# Designing a nanobody against a DUF4314 domain-containing protein

The target is a DUF4314 domain-containing protein from the Vibrio harveyi group.

Target sequence: MKIEGMPSQFKVNMVKNSFPEGTRIEMLSMQNDPDPIPTGTKGTVKSVDDMGTLLMSWDNGRTLGVCVLEGDEVKII

Starting nanobody, numbered sequentially along its chain: QVKLQESGGGLVQPGGSLRLSCASSVPISIFNAMGWYRQAPGKQRELVAGISRGGITDYADSVKGRFTISRDDAKNTVFLQMNSLTTEDTAVYYCNALALDTPPARDYWGQGTQVTVSS

Here is the predicted structure of the unmutated complex.
């Protein structure tokens, strides 16, 4: 797999603007993790890091992050 | 379902101009941002120009004053006007669209269009 480097700050800032702390989301698809957050699981965004990863507090107690710029799919609820 | 198609690339002499187009299969108003990225051989993909839904633009320093990004929502198309081209602008140019407010939240990439600036 070729490494593409860090996503642009322009895109990361758009993700940060759309997912402020406290945003409620629902998992739709996470296909590249061996222990994915199940589809339909709800959680709360804690922050967005410099790679555009959503740092999460899921309602099922997990904290696995979401990478919307790397193929993970969620929706804002 | 979302498809982005770039066009307008080609071979051009230094000092010349090209206009790239990125046609979207869906209304571009659904995207929080669209942009152009480029990758030259042996280099990482880099932002060239971005435009938000609200019209806020961002340009790489190397293209400021030479390149202009614009959008035409009625045509579902984003453009990159490239003027005063140099050989350092030679790369594959990719369209990107970022959807965060409409499920699923993710970005989309076009297949790329080659721009070659050569004497």
């Amino acid at each position: 797999m070729k490494i593409e480097g860090m996503p642009s700050q322009f895109k990361v800032n758009m993700v940060k603007n759309s997912f402020p702390e406290g945003t409620r989301i629902e998992m739709l698809s996470m296909q590249n993790d061996p222990d994915p957050i199940p589809t339909g699981t709800k959680g709360t965004v804690k922050s967005v890091d410099d790679m555009g990863t959503l740092l999460m507090s899921w309602d099922n107690g997990r904290t696995l992050g979401v990478c919307v710029l790397e193929g993970d799919e969620v929706k804002i609820i | 379902q979302v498809k982005l198609q770039e066009s307008g690339g080609g071979l051009v002499q230094p000092g010349g101009s090209l206009r790239l187009s990125c046609a979207s299969s869906v209304p571009i108003s659904i995207f929080n941002a669209m942009g152009w990225y480029r990758q030259a051989p042996g280099k990482q993909r880099e932002l060239v120009a971005g435009i938000s839904r609200g019209g806020i633009t961002d340009y790489a320093d190397s293209v400021k004053g030479r390149f202009t990004i614009s959008r035409d929502d009625a045509k579902n198309t984003v453009f990159l006007q490239m003027n005063s081209l140099t050989t350092e602008d030679t790369a594959v140019y990719y369209c990107n669209a970022l959807a965060l407010d409409t499920p699923p939240a993710r970005d989309y990439w076009g297949q790329g269009t080659q721009v070659t600036v050569s004497s």

However plausible they seem, all structures and binding effects here are predicted, not measured.

## Mutant 1

Q: In the binder's CDR3, Thr102 has no steady target contact, while Arg106 lies against target Glu73 and forms a salt bridge with it. What do Thr102Ile and Arg106Lys do together?

A: The rank hardly moves, so the starting design remains the current lead. Ile102 finds no steady partner, and Lys106 keeps the bridge with less packing. Conserving the charge probably preserves what matters.

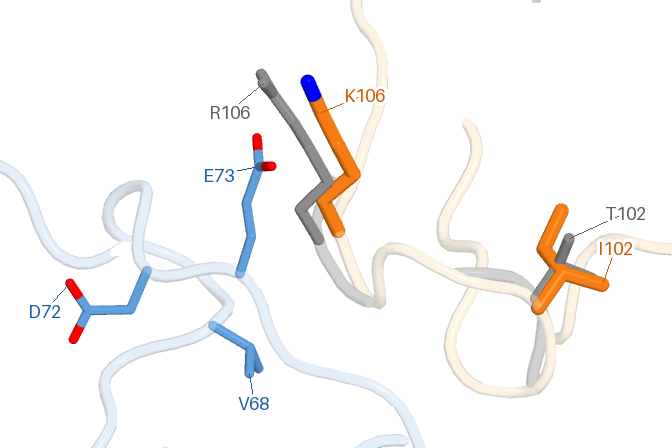
Thr102Ile and Arg106Lys, with old side chains gray, new ones orange, and target Val68, Asp72 and Glu73 blue. In every panel, a dashed line is a polar contact in that particular model; a bond that most other predictions lack is treated as absent in the text.

## Mutant 2

Q: CDR3's Asp107 pairs with target Lys11 and touches Leu69. How does Asp107Leu fare?

A: It ranks lower. Leu107 contacts both and adds a backbone hydrogen bond to target Val68, but this apparently cannot replace the lost salt bridge.

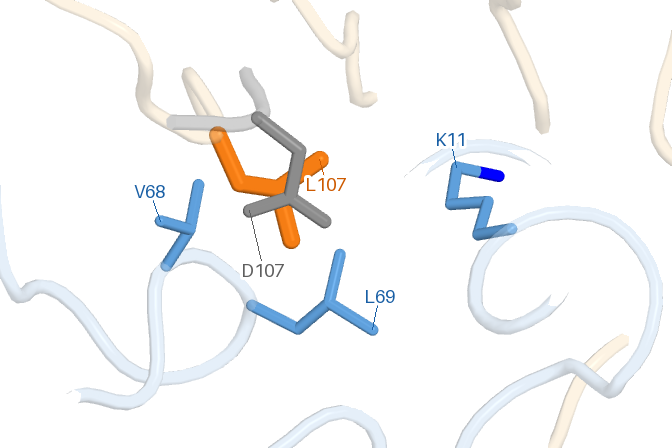
Asp107Leu with target Lys11, Val68 and Leu69.

## Mutant 3

Q: Ile51 in CDR2 only grazes target Phe10. Does Ile51Val matter?

A: The mutant ranks about level and is not kept. Val51 is just as peripheral, so the missing carbon probably contributed little.

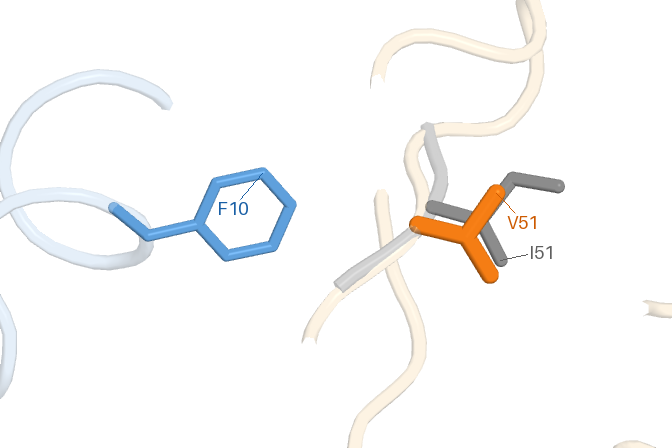
Ile51Val with target Phe10.

## Mutant 4

Q: CDR2's Asp58 rests on target Phe10, and binder Asp107 bridges to target Lys11. What follows from Asp58Met with Asp107Trp?

A: By the model, binding is far less likely. No reliable pose emerges. Trading a salt bridge for a bulky ring may contribute, but neither substitution is tested alone.

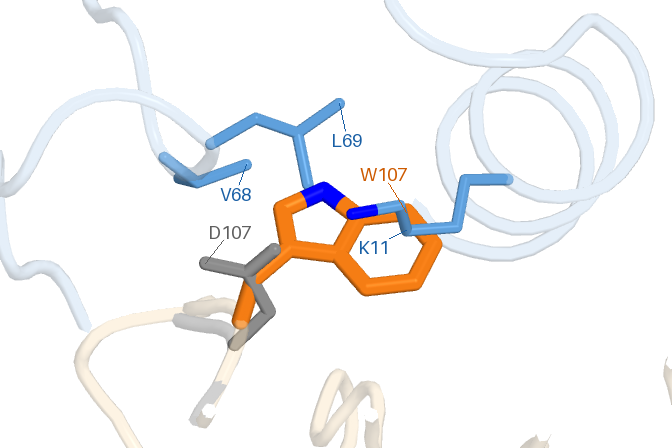
Asp107Trp laid onto the earlier design's pose, with target Lys11, Val68 and Leu69.

## Mutant 5

Q: CDR3's Asp101 brushes target Ser18. What happens when Asp101Asn removes its charge?

A: The rank is essentially unchanged, and Asp101 stays. Asn101 only skims target Ser18 and Ile76, suggesting that this charge matters little.

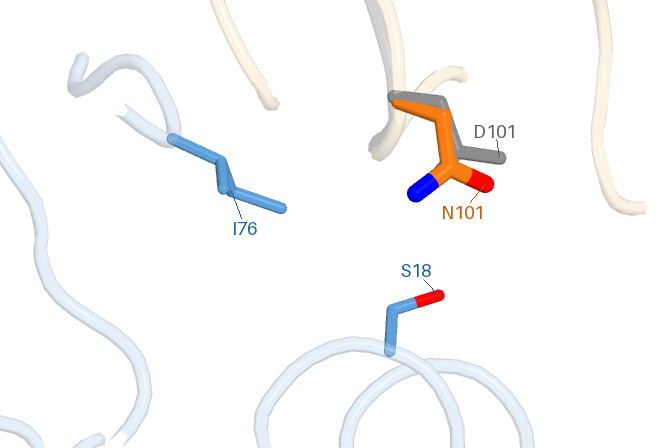
Asp101Asn with target Ser18 and Ile76.

## Mutant 6

Q: Pro104 in CDR3 sits against target Glu73. How does Pro104Lys compare?

A: It ranks far lower. Lys104 touches Glu73 without forming a salt bridge, while binder Pro103 and Ala105 lose packing against target Lys75 and Val74, respectively. Proline's rigidity may hold this stretch in shape.

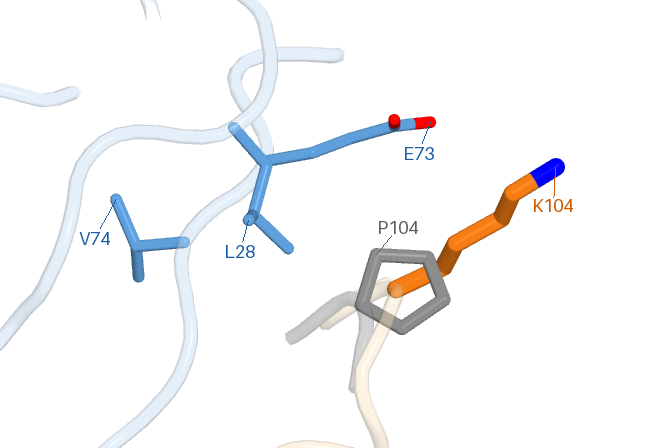
Pro104Lys with target Leu28, Glu73 and Val74.

## Mutant 7

Q: CDR3's Leu98 contacts Lys11 and Met14 on a target helix. What does Leu98Tyr do?

A: The model finds this mutant much less likely to bind and cannot place it with confidence. The larger, more polar ring may not fit against the helix.

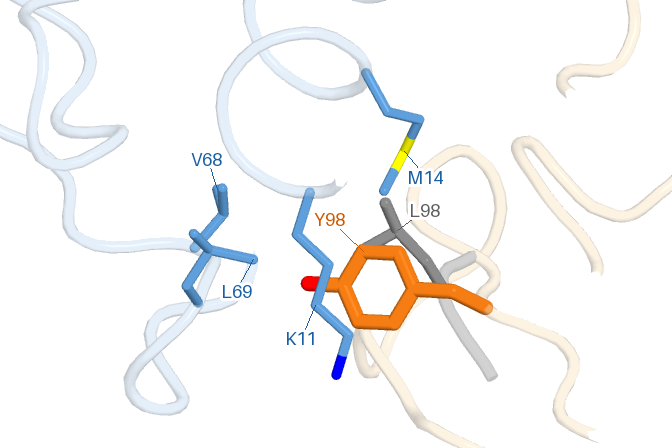
Leu98Tyr with target Lys11, Met14, Val68 and Leu69.

## Mutant 8

Q: Binder Arg106 and Asp107 form salt bridges with target Glu73 and Lys11, respectively. What about Arg106Ser plus Asp107Trp?

A: The pair ranks far below the current lead, with no dependable pose. Removing both charged partners is a plausible cause, though tryptophan's bulk could also matter.

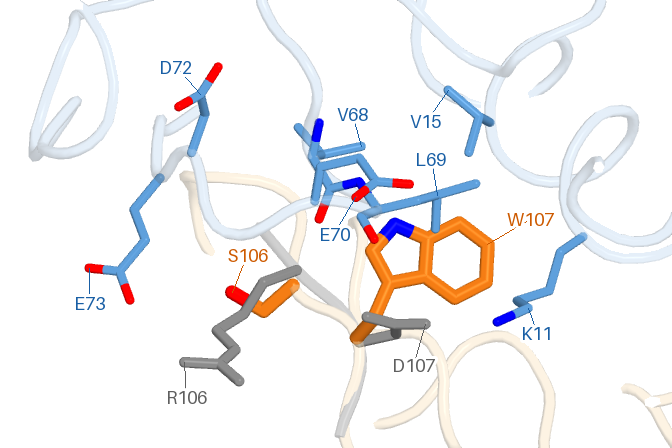
Arg106Ser and Asp107Trp laid onto the earlier design's pose, with target residues including Lys11, Leu69 and Glu73.

## Mutant 9

Q: CDR1's Ala33 touches target Phe10 and Met14, and binder Asp58 also meets Phe10. How do Ala33Phe and Asp58Tyr fare together?

A: Predicted binding becomes far less likely. Both rings contact Phe10, and Phe33 also reaches target Lys11 and Met14, but binder Tyr37 loses its hydrogen bond to target Ser8, and binder Leu98 leaves Met14. The combined bulk seems to displace neighbouring contacts.

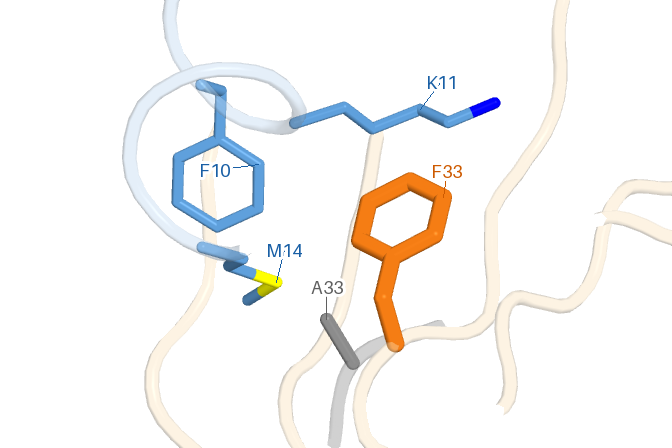
Ala33Phe with target Phe10, Lys11 and Met14.

## Mutant 10

Q: CDR1's Asn32 hydrogen-bonds to target Ser18, and CDR3's Asn96 leans on target Lys11. What comes of Asn32Val with Asn96Asp?

A: This mutant ranks higher and becomes the current lead. Val32 scarcely reaches target Met14 and Ser18, while Asp96 forms a salt bridge with Lys11. The new charge pair may outweigh the lost hydrogen bond, although this comparison cannot separate the substitutions.

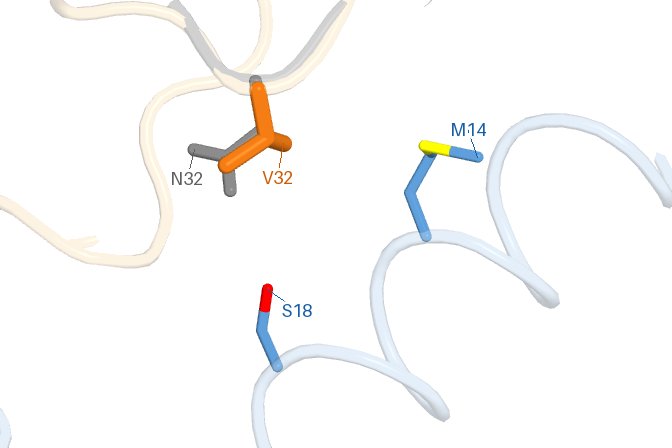
Asn32Val with target Met14 and Ser18.

## Mutant 11

Q: Gly50 in CDR2 makes only glancing contact with target Phe10. What does Gly50Val change?

A: The rank falls steeply. Val50 now presses on Phe10, but binder Leu47 and Leu98 lose contact with target Ser8 and Met14, respectively. A side chain here may shift the helix out of place.

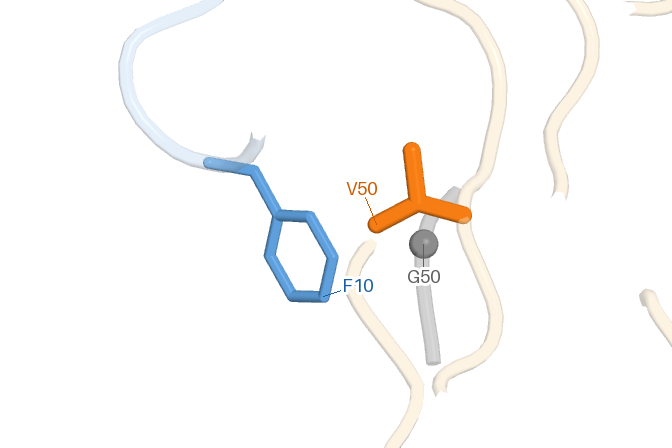
Gly50Val with target Phe10.

## Mutant 12

Q: CDR3's Ala105 nestles against Val74 on a target strand, and their backbones share a hydrogen bond. How does Ala105Val do?

A: It ranks much lower. Val105 keeps both interactions and adds target Phe19 and Val68, so the contacts do not explain the drop. Crowding is one possibility.

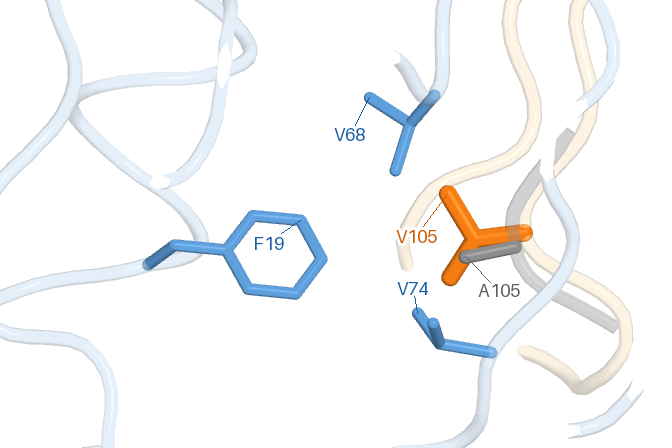
Ala105Val with target Phe19, Val68 and Val74.

## Mutant 13

Q: Binder Ala33 lies against target Phe10 and Met14. What is the effect of Ala33Ser?

A: By the model, the mutant is more likely to bind, and it becomes the current lead. Ser33 retains both contacts, and binder Val32 settles against Met14. Serine seems small enough to fit and may subtly reposition CDR1.

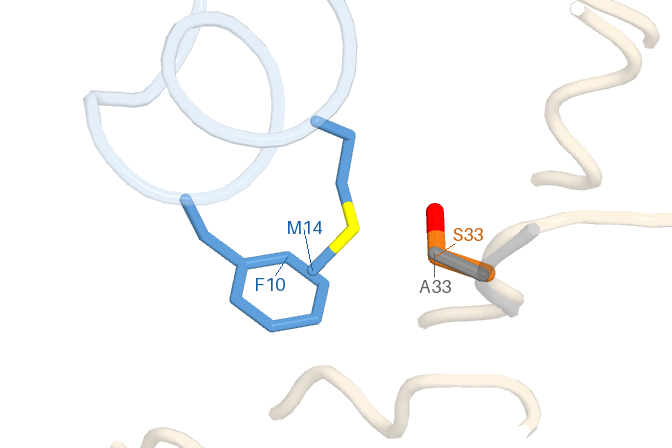
Ala33Ser with target Phe10 and Met14.

## Mutant 14

Q: Binder Arg106 meets target Glu73 through packing and a salt bridge. What does Arg106Lys do alone?

A: It ranks higher and is carried forward. Lys106 keeps both interactions, while binder Pro104 loses its contact with Glu73, leaving the gain unexplained. The level result in mutant 1 may reflect Thr102Ile or the earlier background.

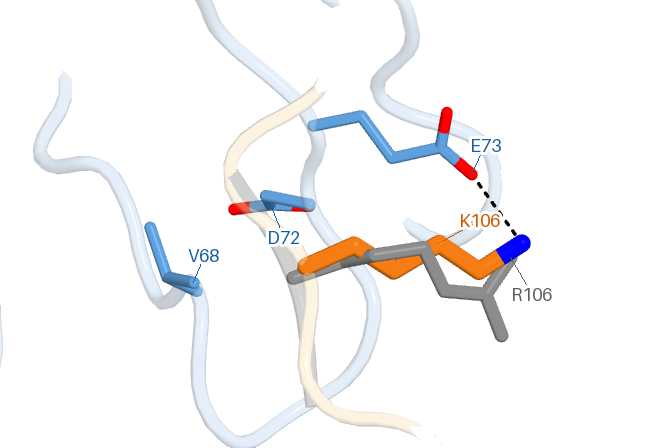
Arg106Lys with target Val68, Asp72 and Glu73.

## Mutant 15

Q: Binder Asp96 touches target Lys11 and pairs with its charge. What happens with the reversal Asp96Asn?

A: The mutant ranks lower, so Asp96 stays. Asn96 hardly contacts Lys11. Because the two side chains are similar in size, this points to charge as the useful feature.

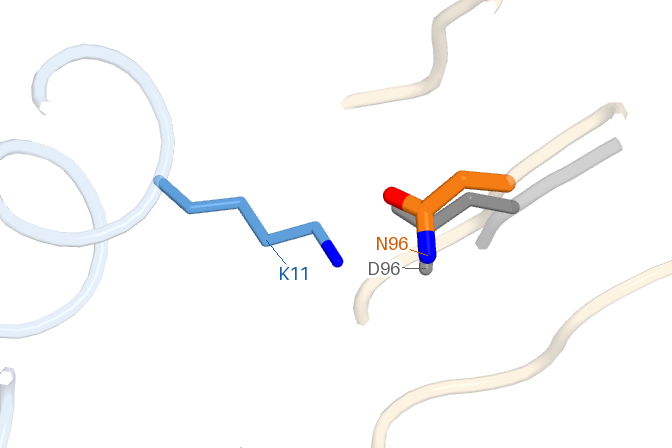
Asp96Asn with target Lys11.

## Mutant 16

Q: Binder Gly50 grazes target Phe10, while binder Leu98 now contacts target Lys11, Met14 and Leu69. How do Gly50Arg and Leu98Ile fare?

A: Binding is predicted to be far less likely, and the pose is uncertain. Arginine may crowd Phe10, or isoleucine's branching may fit poorly; their effects cannot be separated.

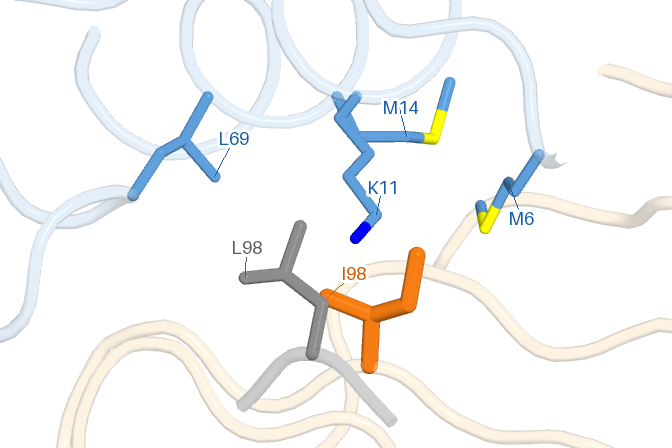
Leu98Ile with target Met6, Lys11, Met14 and Leu69.

## The final design

Mutant 14 is the best overall. It carries Asn32Val, Ala33Ser, Asn96Asp and Arg106Lys, ranks far higher than the start, and has a confidently predicted interface.

Final sequence: QVKLQESGGGLVQPGGSLRLSCASSVPISIFVSMGWYRQAPGKQRELVAGISRGGITDYADSVKGRFTISRDDAKNTVFLQMNSLTTEDTAVYYCDALALDTPPAKDYWGQGTQVTVSS

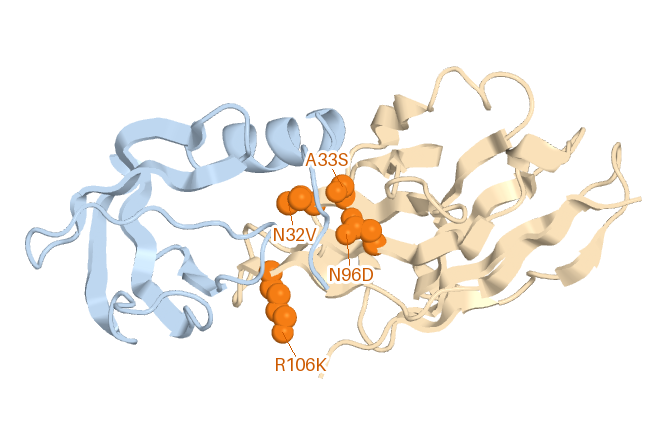
The final complex, with the target pale blue, the binder pale orange and side chains that differ from the start as orange spheres.

## What this target wants

The predictions favor complementary charges: acidic side chains at binder positions 96 and 107 for target Lys11, and a basic one at 106 for target Glu73, with lysine preferred in the final background.

They also favor closely fitted packing. Binder Leu98 and Leu100 cover the target helix around Met14, while Pro103 and Ala105 meet the strand at Lys75 and Val74, probably supported by binder Pro104. Framework Tyr37 and Leu47 contact target Ser8, though they, like Leu100 and Pro103, are never varied.

Small side chains are preferred at several binder positions: serine at 33, glycine at 50 and alanine at 105. The predictions argue against adding bulk there, replacing Leu98 or Pro104, or giving up a salt bridge for extra hydrophobic contact.